# A nanobody against a glutaredoxin domain-containing protein

The starting design was a 115-residue nanobody (VHH) that sat with all three CDR loops against a glutaredoxin domain-containing protein from Digenea. Every structure and outcome here reflects a computed view of the interface, not a laboratory measurement.

Target: MRTADFIEAKLKQRPVLLISKEGCPVCKAIEGILSNYKLNSKRPDNYEVLYIESRKDCGVIETYLWHKLIYRNRQVPHLFVDGSHVGGAKEIQLLHDSGNLGPILQNAGKKYVPLLKPALKGSCY

Starting binder: QLQLVESGGGLVQAGGSMRLSCAASRNIMNYEMGWHRQAPGKQRELVAKINAVIIDYADSVKGRFTISRDNTKNTVYLQMNSLKVEDTAVYYCAASRIAFPKKYWGQGTQVTVSS

Backbone model:
Amino acid sequence: MRTADFIEAKLKQRPVLLISKEGCPVCKAIEGILSNYKLNSKRPDNYEVLYIESRKDCGVIETYLWHKLIYRNRQVPHLFVDGSHVGGAKEIQLLHDSGNLGPILQNAGKKYVPLLKPALKGSCY
Amino acid sequence: QLQLVESGGGLVQAGGSMRLSCAASRNIMNYEMGWHRQAPGKQRELVAKINAVIIDYADSVKGRFTISRDNTKNTVYLQMNSLKVEDTAVYYCAASRIAFPKKYWGQGTQVTVSS
Repeated sequence: MRTADFIEAKLKQRPVLLISKEGCPVCKAIEGILSNYKLNSKRPDNYEVLYIESRKDCGVIETYLWHKLIYRNRQVPHLFVDGSHVGGAKEIQLLHDSGNLGPILQNAGKKYVPLLKPALKGSCY
Repeated sequence: QLQLVESGGGLVQAGGSMRLSCAASRNIMNYEMGWHRQAPGKQRELVAKINAVIIDYADSVKGRFTISRDNTKNTVYLQMNSLKVEDTAVYYCAASRIAFPKKYWGQGTQVTVSS
């Protein structure tokens, strides 16, 4: 079974998926931010942290991220919602600080269109 | 089934500006959206792409083109400034998600830049 098929199956299975490493302080900080949203309180399988550090295919997963993500970044963590990449640590932090992360996370698996606050600086010209 | 309809193309003089719109038939918040273009006799090429907050541009349009989205209207825009004759092409809106192989395309809108 291809590593890409495994990752894509996980992305389809979990409304919210974080690809992470246990030994990564930045990853742990982002997990802390996400814990504020209580993502499994209504459905215990809504959110998963996929730790890749001890996996035998860790390097293959990192290569997948390098080639598939919008900006060719394999540095964990990476957040996915409804099968789409939201961002890495920088983007997750920016979304959290602007109040836009909550609407994205709370509407995972739903068809509602949340209102996002304007002016994520550096994202538009 | 997601449908994409581009509008806003036409004829413009070099140095001018033009704004393209791409209306989606449903919620696009969780899609990676993009603009591509195809000049006569050339391969279709990426111009710009956007997800929730991340934007990337082709080098040839950086500083001149701006992609944006309005989630309340399910619409993506491409603001094109300082247009050059080499920007002449059919511009296509595209939508995709990394977990799914299906990529959705609009019908295209012609942009013609005259000298």

Numbering is sequential along each chain and follows no antibody scheme. CDR1 lay against target D82, S84, I104 and V113. CDR2 covered target I70, Y71, H85, E91 and L95. CDR3 formed backbone hydrogen bonds with target G83 and rested against target L11, K12, K68 and F80.

Each round made one binder mutation in the incumbent, the best design up to that point.

## Round 1: M29I

Judged against the starting design, the M29I variant's predicted hold was firmer, and it became the incumbent. In CDR1, methionine had rested against target I104, whereas isoleucine only grazed target I104 and N107. The contacts did not explain the gain, though a stiffer, branched side chain may have steadied the loop.

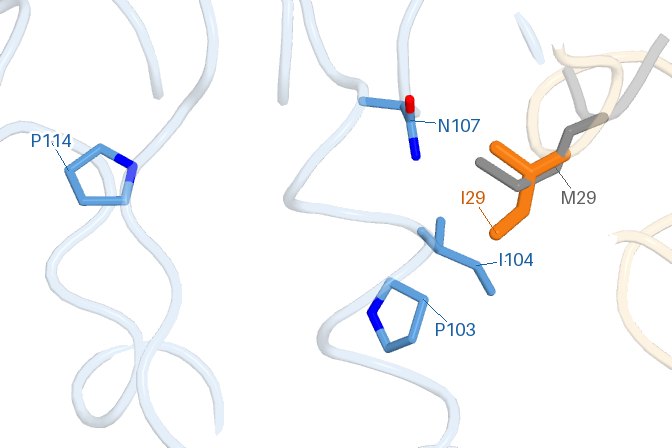
M29I, with the old side chain in gray, the new one in orange, and target P103, I104, N107 and P114 in blue. Only one of the repeated predictions is pictured each time, with dashes for its possible hydrogen bonds; only those that persist from model to model count as bonds in the text.

## Round 2: K49F

With K49F, the modelled hold loosened sharply, and lysine stayed. This CDR2 residue had leaned on target I70, but the variant could not be placed reliably. Although I70 is hydrophobic, a rigid ring may have fitted poorly where a slim, flexible chain had lain.

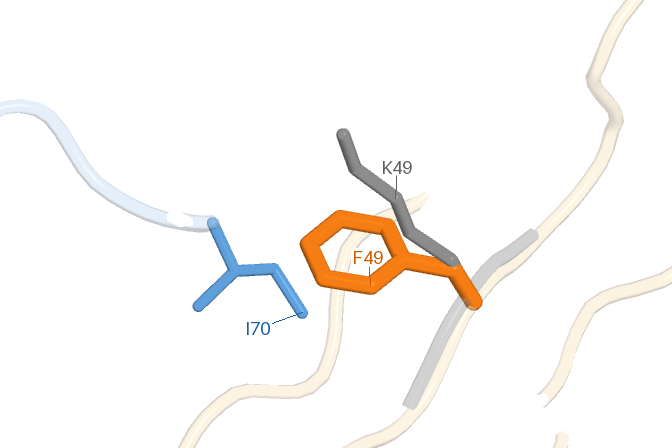
K49F beside target I70, with the variant laid onto the earlier design's pose.

## Round 3: I98F

Once I98F was made, the binder was predicted to grip more loosely than the incumbent, and the mutation was dropped. In CDR3, isoleucine had contacted target K68 and F80 while its backbone hydrogen-bonded to that of target G83. The variant had no dependable pose, so crowding by the larger ring was only a possible explanation.

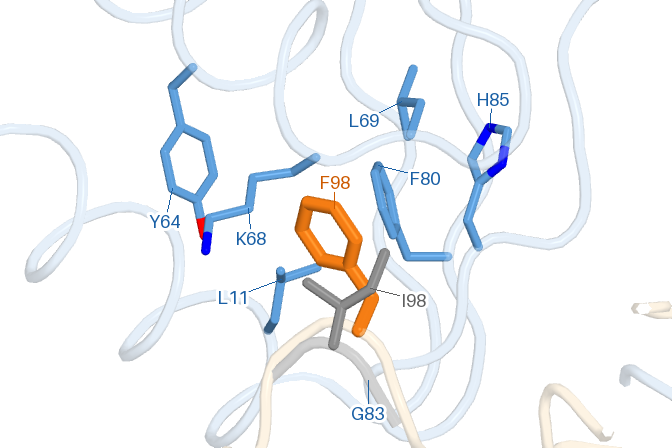
I98F among target Y64, K68, F80 and G83.

## Round 4: R97W

With R97W included, the binder was expected to underperform the incumbent by a wide margin, so arginine remained. This CDR3 residue had hydrogen-bonded to the backbone of target D82, while the variant's placement was uncertain. Tryptophan removed both flexibility and positive charge, either of which may have mattered beside an acidic residue.

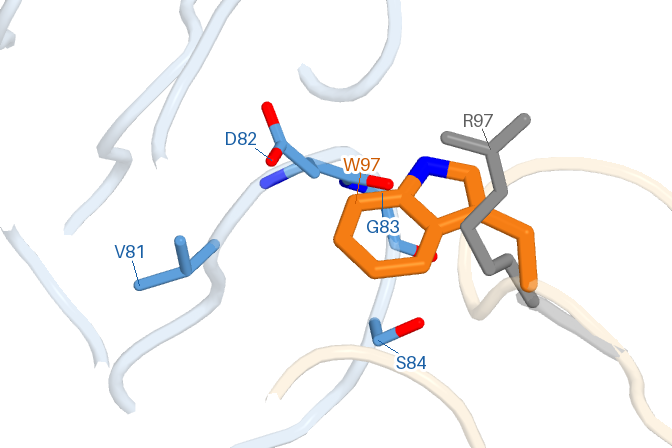
R97W near target V81, D82, G83 and S84, overlaid on the earlier design's pose.

## Round 5: Y31W

Against the incumbent, Y31W was predicted to make a better binder, and it was carried forward. Both rings at this CDR1 position only brushed target S84, but binder I98 gained a contact with that serine. The larger ring may have acted indirectly, by adjusting how the loops sat.

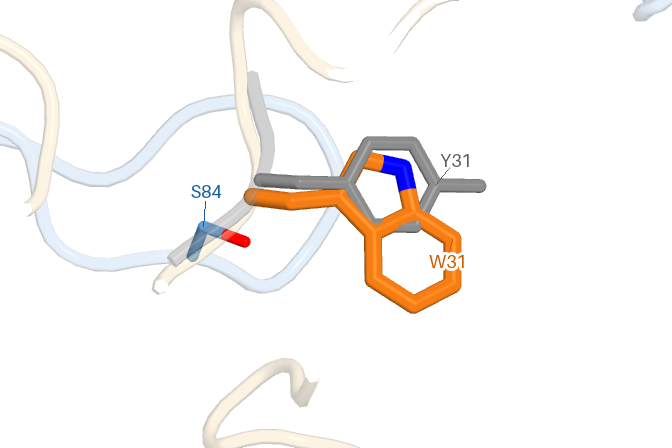
Y31W beside target S84.

## Round 6: I98Y

The I98Y variant's computed hold was far looser than the incumbent's, and it was set aside. Isoleucine had been nestled against target K68, F80 and S84, with its backbone bonded to target G83. Tyrosine, like phenylalanine, gave no trustworthy pose. The site seemed to disfavor aromatic bulk, and burying a hydroxyl may have added to the cost.

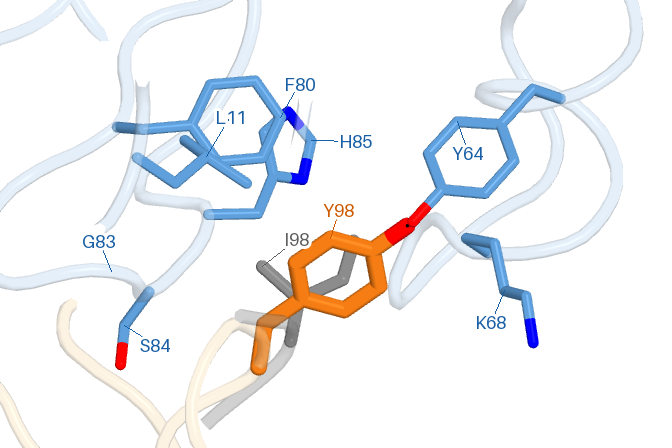
I98Y among target Y64, K68, F80, G83 and S84.

## Round 7: V53L

With V53L, the predicted hold tightened, giving a new incumbent. Valine in CDR2 had touched target E91 and L95, and leucine kept both while reaching L94 on the same helix. Binder A52 also met target L95, and binder N30 gained a hydrogen bond to the backbone of target I104. The extra carbon probably let the side chain cover more of the helix's hydrophobic face.

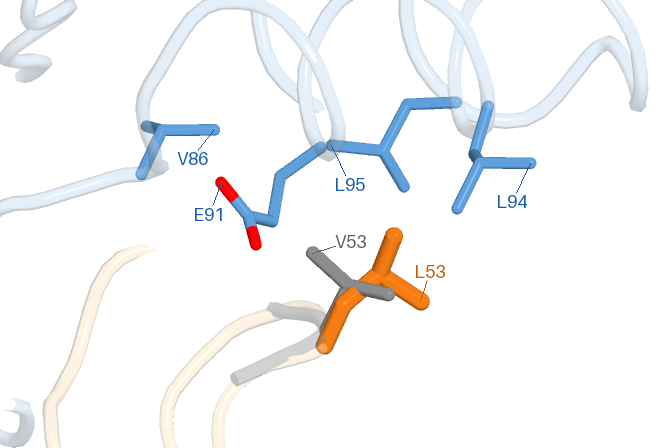
V53L beside target V86, E91, L94 and L95.

## Round 8: I98L

Once I98L was made, the modelled grip was tighter than the incumbent's, and leucine was kept. It preserved the contact with target K68 and the backbone bond to target G83, but traded target F80 and S84 for Y64. Leucine and isoleucine are isomers, so the gain probably came from shape: branching one carbon farther out may have suited the site without adding bulk.

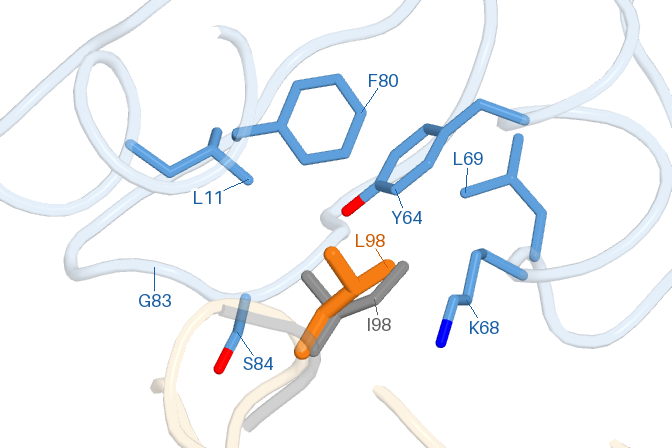
I98L among target Y64, K68, F80, G83 and S84.

## Round 9: N51E

Carrying N51E, the binder was expected to fall far short of the incumbent, and asparagine was retained. From CDR2 it had pressed against target I70 and hydrogen-bonded to the backbone of target H85. No reliable pose emerged for glutamate. Its side chain is longer, charged and unable to donate a hydrogen bond, any of which could have spoiled that fit.

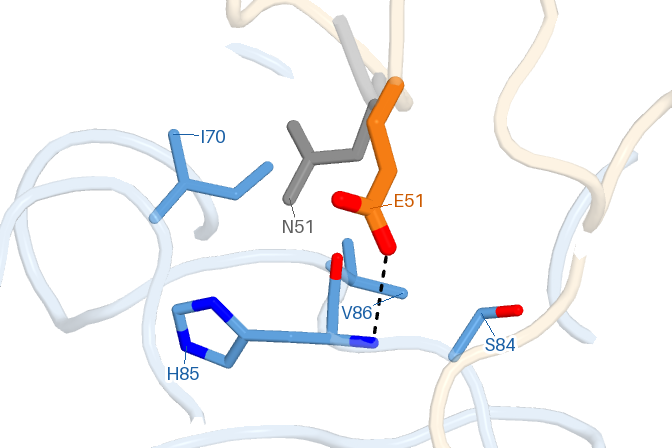
N51E near target I70, S84, H85 and V86.

## Round 10: L53Q

Against the incumbent, L53Q was predicted to leave a much poorer binder, so leucine stayed. Glutamine still reached target E91 and L95 but lost L94, and binder A52 parted from target L95. Taken with V53L, this suggested that length helped here when it supplied hydrophobic surface, which a polar amide could not replace.

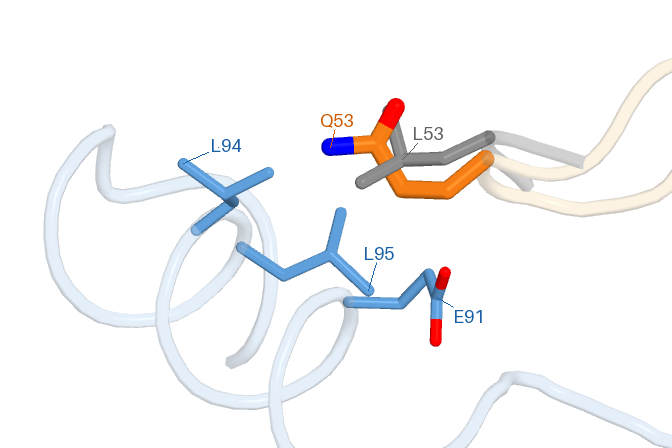
L53Q beside target E91, L94 and L95.

## Round 11: A99M

Judged against the incumbent, the A99M variant's modelled hold was much looser, and it was discarded. Alanine in CDR3 had tucked against target L11 and G83, sharing a backbone hydrogen bond with the glycine. The variant could not be positioned with confidence. Such a close backbone approach probably left little room beyond a methyl group.

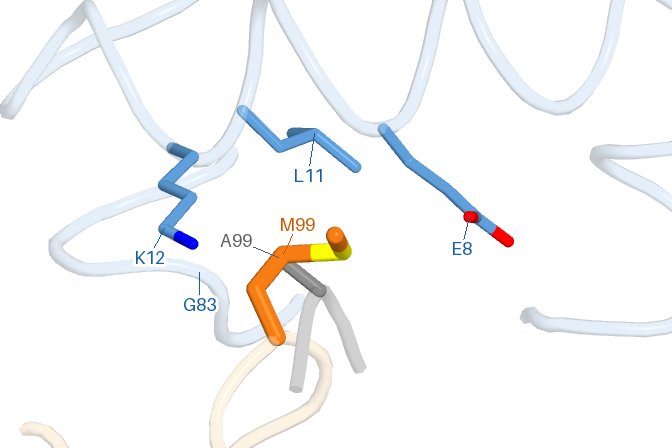
A99M among target E8, L11, K12 and G83.

## Round 12: R97K

With R97K, the predicted hold was essentially unchanged, and the incumbent kept its arginine. That residue now only skimmed target D82, G83 and S84, whereas lysine lay against D82 and hydrogen-bonded to its backbone. Closer contact brought no clear gain. Set beside R97W, the result suggested that either flexible, positive side chain would serve.

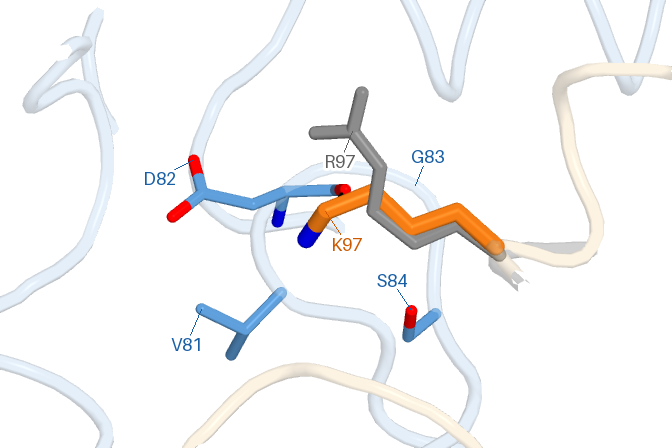
R97K near target V81, D82, G83 and S84.

## Round 13: R26F

Once R26F was made, the binder was predicted to grip more tightly, and the variant became the incumbent. Arginine in CDR1 had rested on target Y112, while phenylalanine made only glancing contact with target V113 and L115. However, binder framework residue L2 now met target Y112 and V113, and binder W31 also reached Y112. The benefit may have come from this rearrangement more than from the new ring's own contacts.

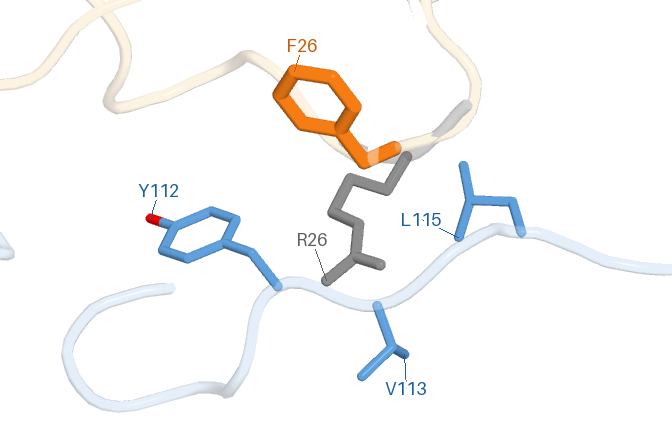
R26F near target Y112, V113 and L115.

## Round 14: W31Y

With W31Y included, the binder was expected to underperform the incumbent, so tryptophan remained. Reverting to tyrosine exchanged packing against target Y112 for a faint touch on target S84. Binder L2 also lost target V113, binder E32 lost target I70, and binder N30 lost its bond to the target I104 backbone. This agreed with round 5 and suggested that tryptophan helped seat the wider interface.

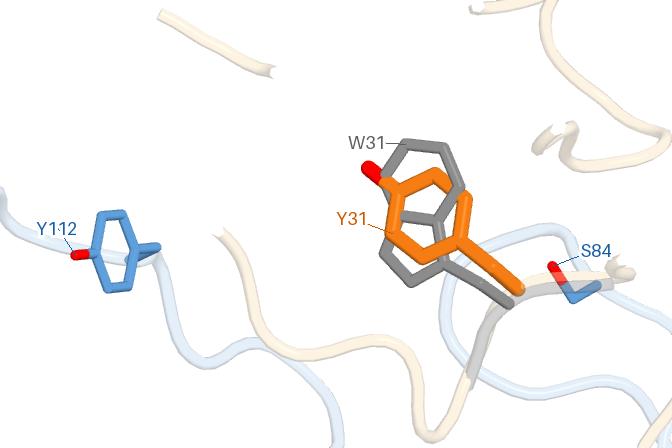
W31Y near target S84 and Y112.

## Round 15: N30R

Against the incumbent, N30R was predicted to give a poorer binder, and it was not kept. Asparagine in CDR1 had contacted target V81 and hydrogen-bonded to target D82, S84 and I104. Arginine kept the V81 contact and the backbone bond to S84, formed a salt bridge with D82, and bonded to the target Q106 backbone while merely packing against I104.

Elsewhere, binder N74 gained target L115, but binder N27 and I29 lost target N107, and binder L2 lost target V113. The long side chain apparently cost its neighbors more than the salt bridge returned.

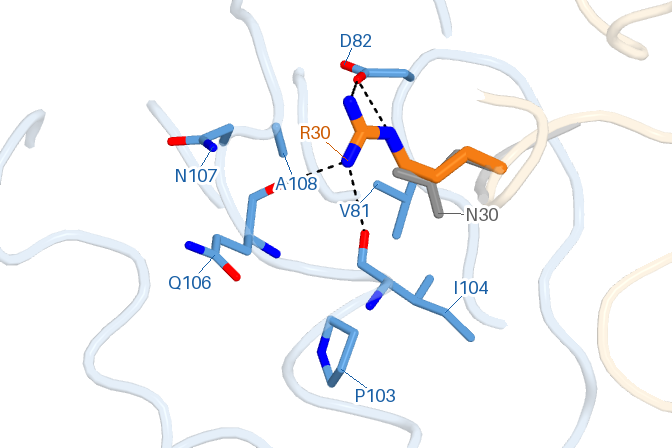
N30R among target V81, D82, I104, Q106 and N107.

## Round 16: A99L

The A99L variant's computed hold was far looser than the incumbent's, and alanine stayed. Alanine had fitted closely against target L11 and G83, whereas leucine yielded no credible pose. As with methionine, the likely problem was excess volume beside the backbone hydrogen bond.

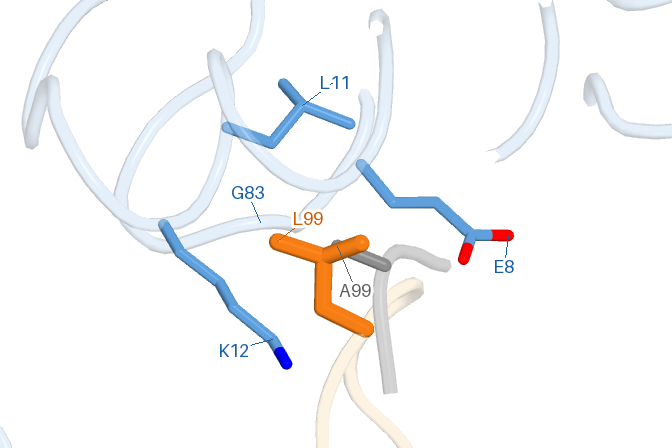
A99L among target E8, L11, K12 and G83.

## The final design

The best design was the round 13 variant, M29I+Y31W+V53L+I98L+R26F. It was predicted to bind far better than the start, and its interface was modelled with confidence.

Final binder: QLQLVESGGGLVQAGGSMRLSCAASFNIINWEMGWHRQAPGKQRELVAKINALIIDYADSVKGRFTISRDNTKNTVYLQMNSLKVEDTAVYYCAASRLAFPKKYWGQGTQVTVSS

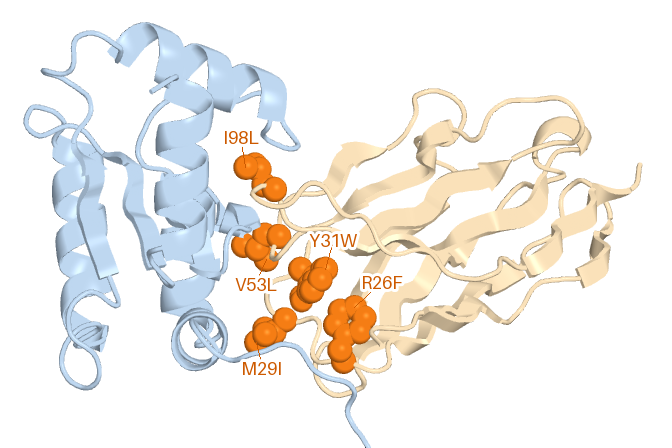
The whole final complex, with the target in pale blue, the binder in pale orange, and side chains that differ from the start as orange spheres.

## What this target wants from a binder

In CDR3, the predictions favored a close backbone approach to target G83, with leucine at binder position 98 against target Y64 and K68, and a small alanine at 99. Position 97 accepted arginine or lysine.

In CDR2, they favored leucine at 53 against target E91, L94 and L95. Binder K49 and N51 were worth keeping beside target I70, although each was compared with only one alternative.

In CDR1, they favored phenylalanine at 26 and tryptophan at 31 near the target's Y112 loop, and a compact, hydrogen-bonding asparagine at 30. Isoleucine suited 29, where it finally lay against target P103, I104 and N107.

The predictions argued against aromatic rings at binder positions 49, 97 and 98, larger side chains at 99, glutamate at 51, glutamine at 53, and arginine at 30, even with its salt bridge.